# Mutating a nanobody against the putative methyltransferase TehB

The starting design was a 122-residue nanobody modelled against TehB, a putative S-adenosyl-L-methionine-dependent methyltransferase from Gammaproteobacteria. It sat across the target's strands using all three CDRs and part of its framework, with CDR3 reaching the target's N-terminal segment.

Target sequence: MSHIVIPSHWRVKRSTPFFTKDNIPPSLLTHHNTAEGIYGQICVMQGTVIFYGFADEQATEPEKRIVINAGEFAVSPPQYWHRVELSEDAQFNINFWSEKDHEGSKVMQQSKIHNQPIENLFEDTDR

Starting binder: EVQLVESGGGLVQPGGSLTLSCAASGFTFSLSNMAWYRQAPGKKRELVAGISLDGNTYYMDSVKGRFTISRDNAKNSVYLQMNSLRAEDTAVYYCARMPVGRITSSKGGLSWGQGTLVTVSS

The predicted pose of the binder on its target:
Amino acid sequence: MSHIVIPSHWRVKRSTPFFTKDNIPPSLLTHHNTAEGIYGQICVMQGTVIFYGFADEQATEPEKRIVINAGEFAVSPPQYWHRVELSEDAQFNINFWSEKDHEGSKVMQQSKIHNQPIENLFEDTDR
Amino acid sequence: EVQLVESGGGLVQPGGSLTLSCAASGFTFSLSNMAWYRQAPGKKRELVAGISLDGNTYYMDSVKGRFTISRDNAKNSVYLQMNSLRAEDTAVYYCARMPVGRITSSKGGLSWGQGTLVTVSS
């Protein structure tokens, strides 16, 4: 029954715009993590977002799967490799939390190993 | 206890304007994403506009350019400015908030107000 909690004295460092399937940055759909000292709070306002957590950057099978429904959030701890999947109607944003004095502007990074779609949804041989 | 009280609804002609307000209490307002949803008779409740705790906004396609969501953390209030109203905007409008917590995930869904009726009719 462990919980990942954002420390009470921390502040929101940045909030993302709201994402849908049409504007989500591709990096969120592949392995990524937050910077050291940065917690990512995934806040779902409509639809469903599925969070997949990985033991390390190289892992292909998730160790953690969290279904986040509308009105819910999940927290990714610092440097935790994960990705998300969205329902067709999903709308969500991410609030990044850190200590007040946290230095650096970068809050997340994409994997250099798992940064491609698992499947090619389009095959354009006539273009 | 979480309370969300909407106001500002009413009857307005097409092309008119209304400002909806939502007074919030019982939670840490400045740490919550807030949103406006609406429900027309016989239809599902739908997200109209959202505003993150840091002021980022979302609008459904049909209201972009006409509606503006805003928040005033000092007054624990969220607003929806509705301009160029159309008949299809007729609905009960609900203020909603994301649960606030410091756990891996929150229990329960959005908290809702009682709603305020907007009727756009000539």

Every structure and outcome here came from a computational prediction, with no assay behind it. Residues are numbered sequentially along each chain, not by an antibody scheme.

## 1. Arginine in place of Gly50, proline in place of Gly101

Given these two mutations, the binder was predicted to bind far worse than the start. Its Gly50, in CDR2, had only grazed target Phe18, and its Gly101, in CDR3, had grazed target Phe73.

The mutant could not be placed reliably, so any explanation is an inference. Arginine may have been too large for the space, or proline may have forbidden a backbone shape that glycine allowed. The start remained the running best.

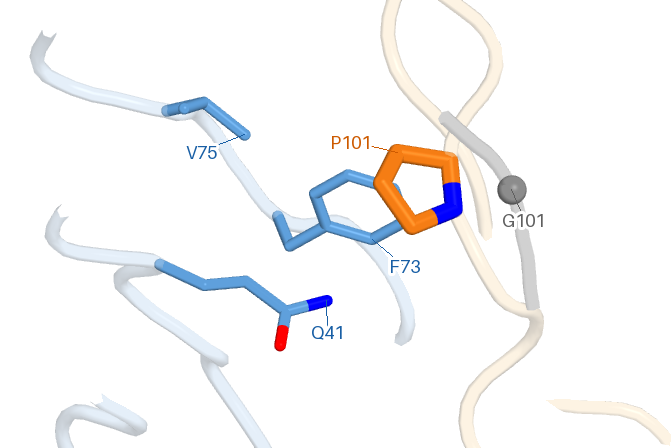
Proline in place of Gly101, laid onto the earlier pose near target Gln41, Phe73 and Val75, with the old side chain gray, the new one orange and target residues blue. These views use one predicted model apiece and draw its polar contacts as dashes; some don't hold up in repeat predictions, and the text doesn't count them.

## 2. Tyrosine in place of Met98, valine in place of Ser105

The outcome was a binder likely far looser than the running best. Binder Met98 had rested against target Cys43, Val44, Met45, Gly71 and Glu72, while binder Ser105 only skimmed target Phe73 and Ala74.

No trustworthy pose emerged. A rigid aromatic ring may not have fitted where flexible methionine did, although valine could also have contributed. Neither mutation was kept.

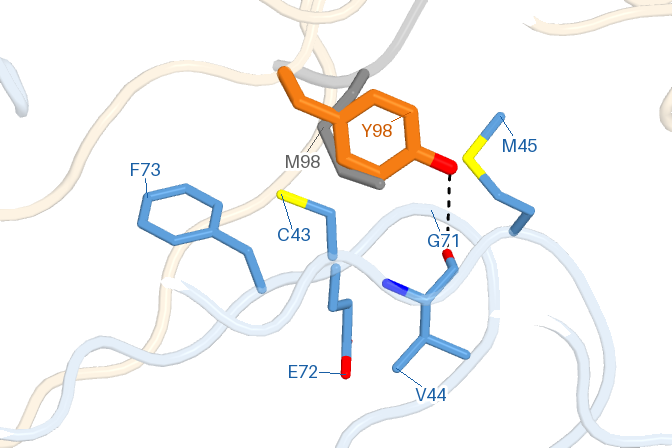
Tyrosine in place of Met98, with target Cys43 to Met45 and Gly71 to Phe73.

## 3. Lysine in place of Arg102

In this mutant, predicted binding was preserved. Binder Arg102 had leaned on target Ser8, and lysine kept that contact while adding a hydrogen bond to the Ser8 backbone. In this pose, one long, positively charged side chain apparently stood in for another. The running best kept its arginine.

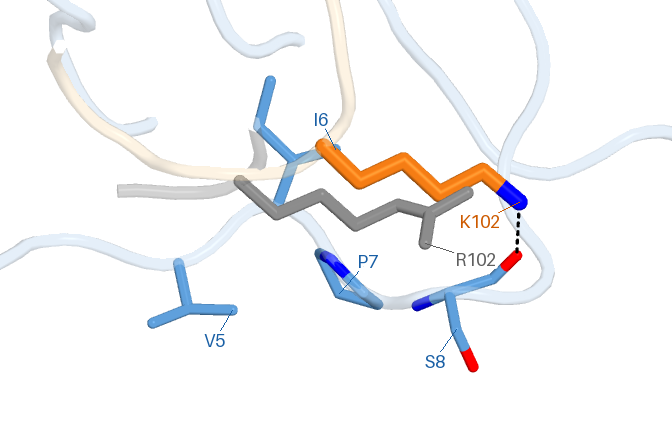
Lysine in place of Arg102, beside target Val5, Ile6, Pro7 and Ser8.

## 4. Asparagine in place of Gly109

As for this mutation, the modelled binder ended up binding about as well as before. The glycine had brushed target Ala70 and Gly71, and asparagine made similarly faint contact with target Gly71, Glu72 and Phe73.

Other changes may have offset each other: binder Pro99 gained a backbone hydrogen bond to target Gln41, for example, while binder Leu47 lost its bond to target Gln46. The mutation was left out.

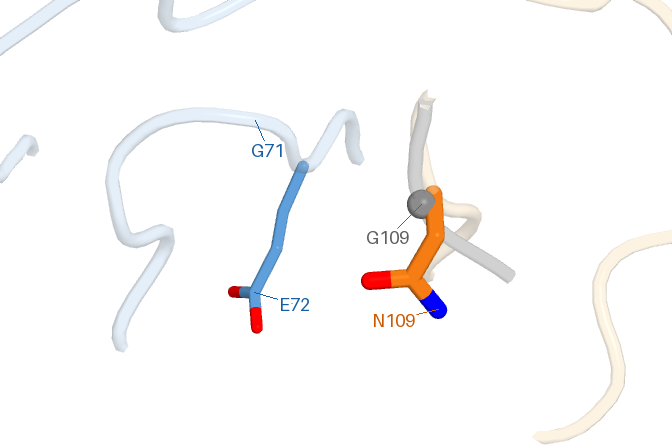
Asparagine in place of Gly109 near target Gly71 and Glu72, with the old binder laid onto the new pose.

## 5. Asparagine in place of Met98, serine in place of Pro99

Given this pair, the binder was expected to bind no differently. Its Asn98 covered less of the target than methionine had, but still touched target Met45 and Gly71 and hydrogen-bonded to the target backbone at Val44 and Gly71. Binder Ser99 replaced proline's contact with Gly71 by a bond between backbones.

Elsewhere, binder Tyr58 lost its hydrogen bond to target Gln91. The new polar contacts plausibly made up for the losses without exceeding them, and the pair was not carried forward.

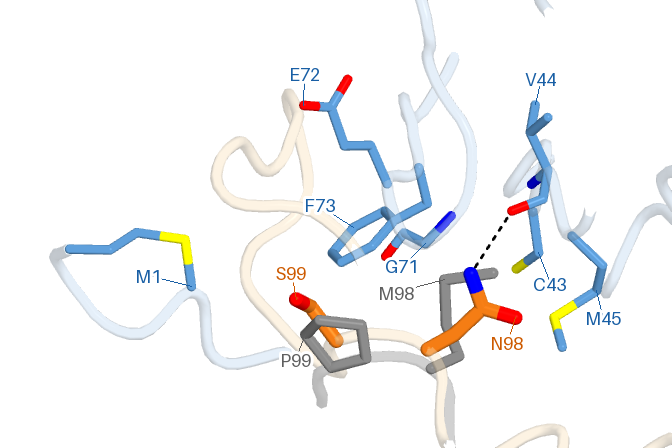
Asparagine in place of Met98 and serine in place of Pro99, with target residues including Val44, Met45 and Gly71.

## 6. Tyrosine in place of Gly50

This mutant came out likely looser than the running best. The glycine's faint contact with target Phe18 gave way to a complex too uncertain to interpret.

Here position 50 changed alone. Together with the arginine in mutant 1, the result suggested little room for a large side chain, even though glycine itself touched almost nothing. Gly50 stayed.

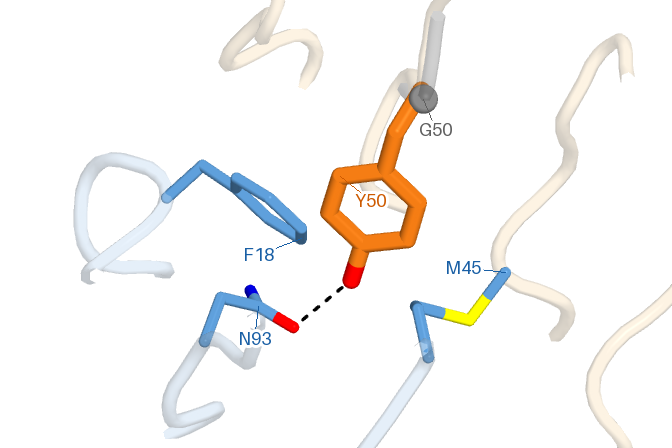
Tyrosine in place of Gly50, with target Phe18, Met45 and Asn93.

## 7. Aspartate in place of Asn33

Computed binding held steady in this mutant. Both side chains lay against target Met45, but the hydrogen bond moved from target Asn93 to Asn95. Binder Ala35 and Leu47 also reached Met45, while binder Thr104 lost its backbone pairing with target Ile4 and Val75.

A negative charge seemed tolerable at this CDR1 position, perhaps because it found an amide partner. The running best was unchanged.

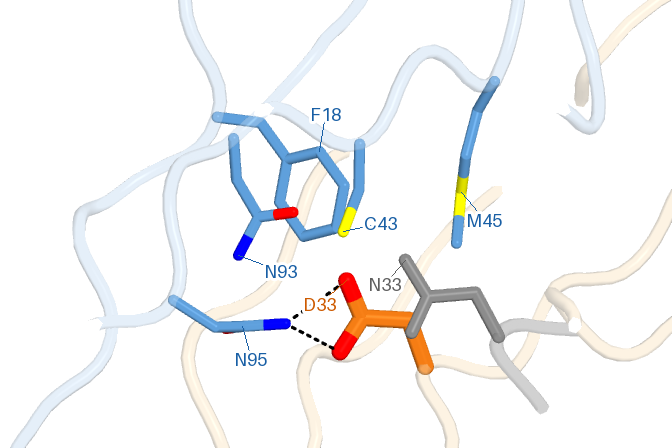
Aspartate in place of Asn33, near target Met45, Asn93 and Asn95.

## 8. Leucine in place of Met98, phenylalanine in place of Ser105

With these mutations, predicted binding ended up about where it had been. Binder Leu98 retained only target Cys43 and Gly71 from methionine's patch. Binder Phe105 reached target Ile66, whereas serine had hardly engaged anything.

A hydrophobic gain may have balanced a loss, or both mutations may have been neutral. Neither was retained.

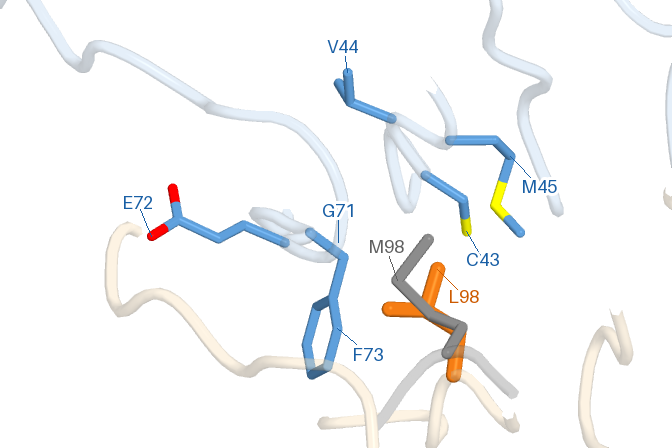
Leucine in place of Met98, with target Cys43 to Met45 and Gly71 to Phe73.

## 9. Phenylalanine in place of Thr57

Given this mutation, the binder was predicted to bind much as before. Like threonine, the phenylalanine only grazed target Phe18, so the larger ring found no real packing partner. Binder Tyr58 lost its hydrogen bond to target Gln91, and binder Arg102 left target Ser8, at no evident cost. Thr57 stayed.

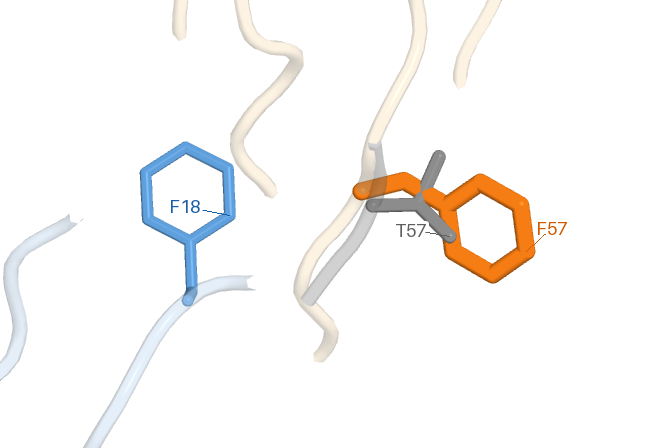
Phenylalanine in place of Thr57, beside target Phe18.

## 10. Valine in place of Asn33

The result was a binder likely on par with the running best. Valine gave up asparagine's hydrogen bond to target Asn93 but touched target Phe18 as well as Met45.

With asparagine, aspartate and valine all faring alike, this position seemed to accept compact side chains of either polar or hydrophobic character. The start was still the running best.

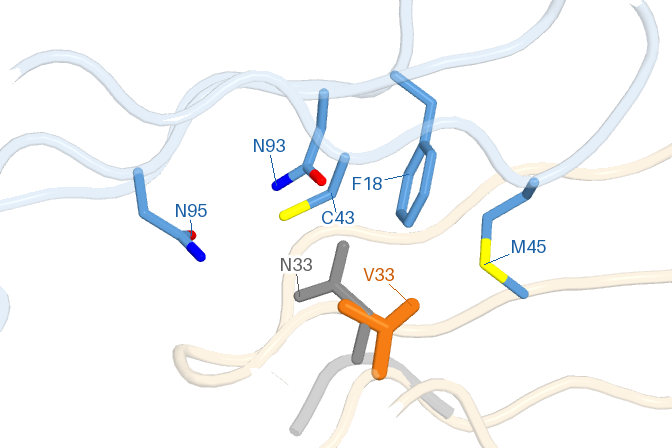
Valine in place of Asn33, near target Phe18, Met45 and Asn93.

## 11. Leucine in place of Gly108

In this mutant, predicted binding was enhanced. The glycine had skimmed target Gly71 and Glu72, yet leucine made no persistent target contact, so its own contacts did not explain the gain.

Nearby, binder Met98 reached target Phe73 and the backbone of binder Gly101 bonded to target Gln41, while binder Ser106 lost a hydrogen bond to the Phe73 backbone. Replacing a flexible glycine may have favored a useful CDR3 shape. This mutant became the running best.

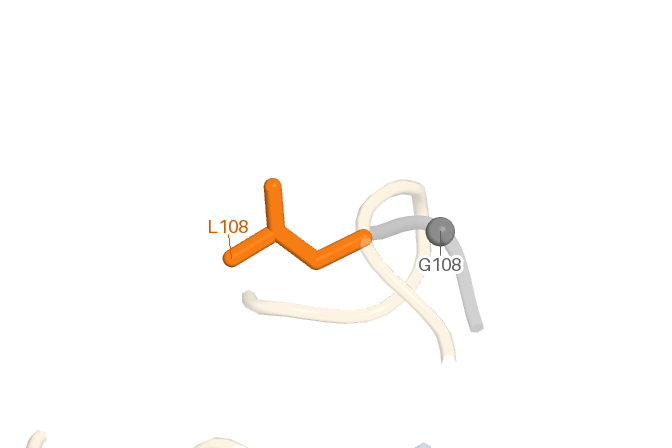
Leucine in place of Gly108, with no target residue close enough to be drawn.

## 12. Leucine in place of Thr104, phenylalanine in place of Leu110

As for this pair, the binder ended up with better predicted binding. In the running best, Thr104 had only brushed target Ser2, His3 and Phe73. Leucine settled against target Ser2 and Val5 and paired its backbone with target Val75. Binder Leu110 had touched target Gly71, and phenylalanine extended that to target Met45 and Ala70.

Both mutations plausibly buried more nonpolar surface, but their contributions could not be separated. Both joined Leu108 in the running best.

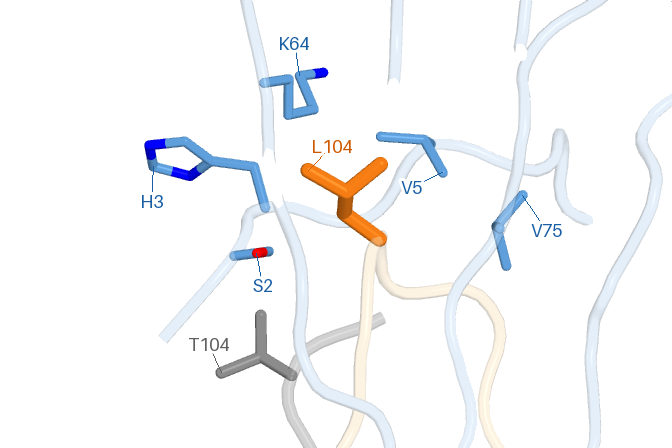
Leucine in place of Thr104 near target Ser2, His3, Val5 and Val75, with the old binder laid onto the new pose.

## 13. Glutamine in place of Arg102

Given glutamine here, the binder was expected to bind worse. By now its Arg102 was much more engaged than at the start. It paired backbones with target Val5 and Ile6, lay against target Ile6, Ser8 and Trp97, and hydrogen-bonded to the target backbone at Pro7, Ser8 and Trp10.

Glutamine kept only glancing contact with Val5 and Ile6. It probably lacked the reach and positive charge that suit a loop's backbone carbonyls, features lysine had shared in mutant 3. Arg102 was retained.

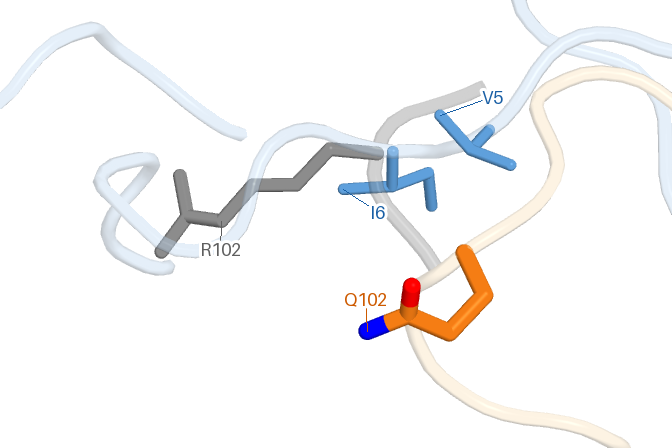
Glutamine in place of Arg102 beside target Val5 and Ile6, with the old binder laid onto the new pose.

## 14. Lysine in place of Leu53

This mutant came out likely tighter than the running best. Leucine had touched target Val12 and Asn95, and lysine kept only Val12, which did not account for the improvement.

The gains lay elsewhere. Binder Asn33 reached target Phe18, binder Asp54 bonded to the backbone of target Ser15, and binder Gly109 paired backbones with target Gly71. A small reseating of the nanobody is one possible reading. Lys53 was carried forward.

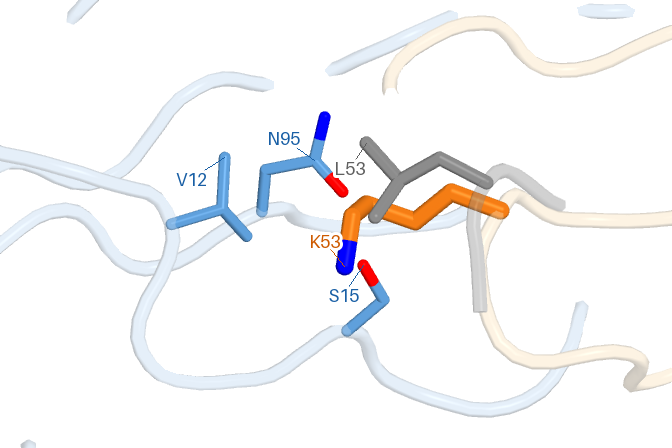
Lysine in place of Leu53, with target Val12, Ser15 and Asn95.

## 15. Leucine in place of Arg102, glycine in place of Leu104

Predicted binding was greatly diminished in this mutant, and no dependable pose remained. Binder Arg102 had held the target's N-terminal loop, while binder Leu104 had touched target Val5 and paired backbones with target His3 and Val75.

Leucine cannot supply arginine's side-chain hydrogen bonds, and glycine removes packing while loosening the backbone. Either or both may have released CDR3. The pair was discarded.

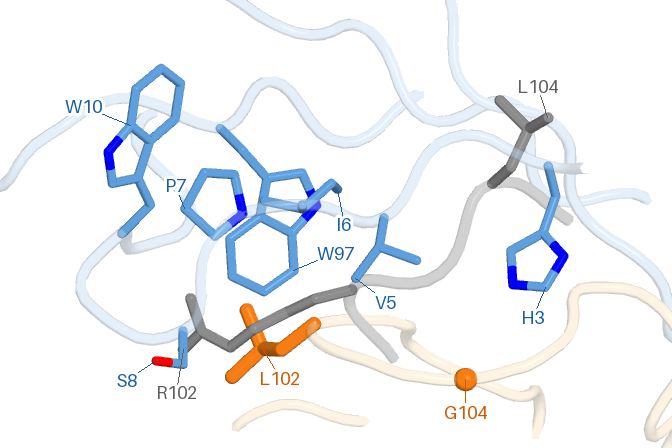
Leucine in place of Arg102 and glycine in place of Leu104, with target His3, Val5 to Ser8, Trp10 and Trp97.

## The overall best and what the target wants

Mutant 14 was the overall best, with Lys53, Leu104, Leu108 and Phe110. It was predicted to bind far better than the start, and its interface was modelled with confidence.

Final binder: EVQLVESGGGLVQPGGSLTLSCAASGFTFSLSNMAWYRQAPGKKRELVAGISKDGNTYYMDSVKGRFTISRDNAKNSVYLQMNSLRAEDTAVYYCARMPVGRILSSKLGFSWGQGTLVTVSS

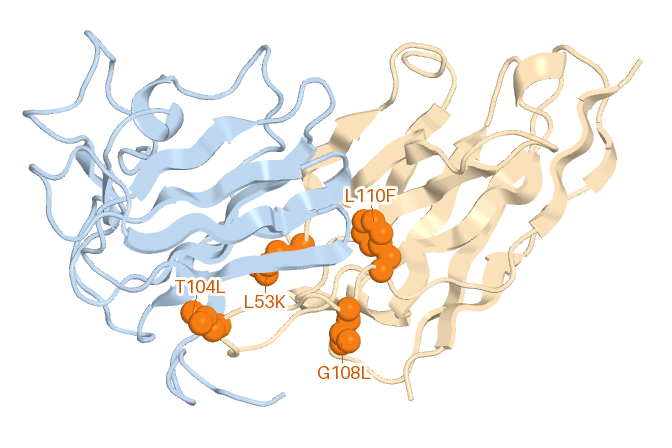
The whole final complex, with the target pale blue, the binder pale orange and the side chains that differ from the start as orange spheres.

The predictions favored a CDR3 that paired its backbone with the target's N-terminal segment and with the strand from target Gly71 to Val75. On the binder, they favored a long, positive hydrogen-bond donor at 102, hydrophobic side chains at 104 and 110 (introduced together), and leucine over glycine at 108. Binder Met98 covered the patch around target Cys43 and Gly71, although leucine and asparagine were tolerated in double mutants. Binder Lys107 formed a salt bridge with target Glu72 but was never varied.

Outside CDR3, binder Ser52 and Tyr58 lay against target Phe18, binder position 33 accepted several compact side chains, and lysine was preferred to leucine at 53. The predictions argued against bulk at binder position 50 and against shorter, uncharged residues at 102. Tyrosine at 98, proline at 101, glycine at 104 and valine at 105 also deserve caution, though each appeared only alongside another mutation.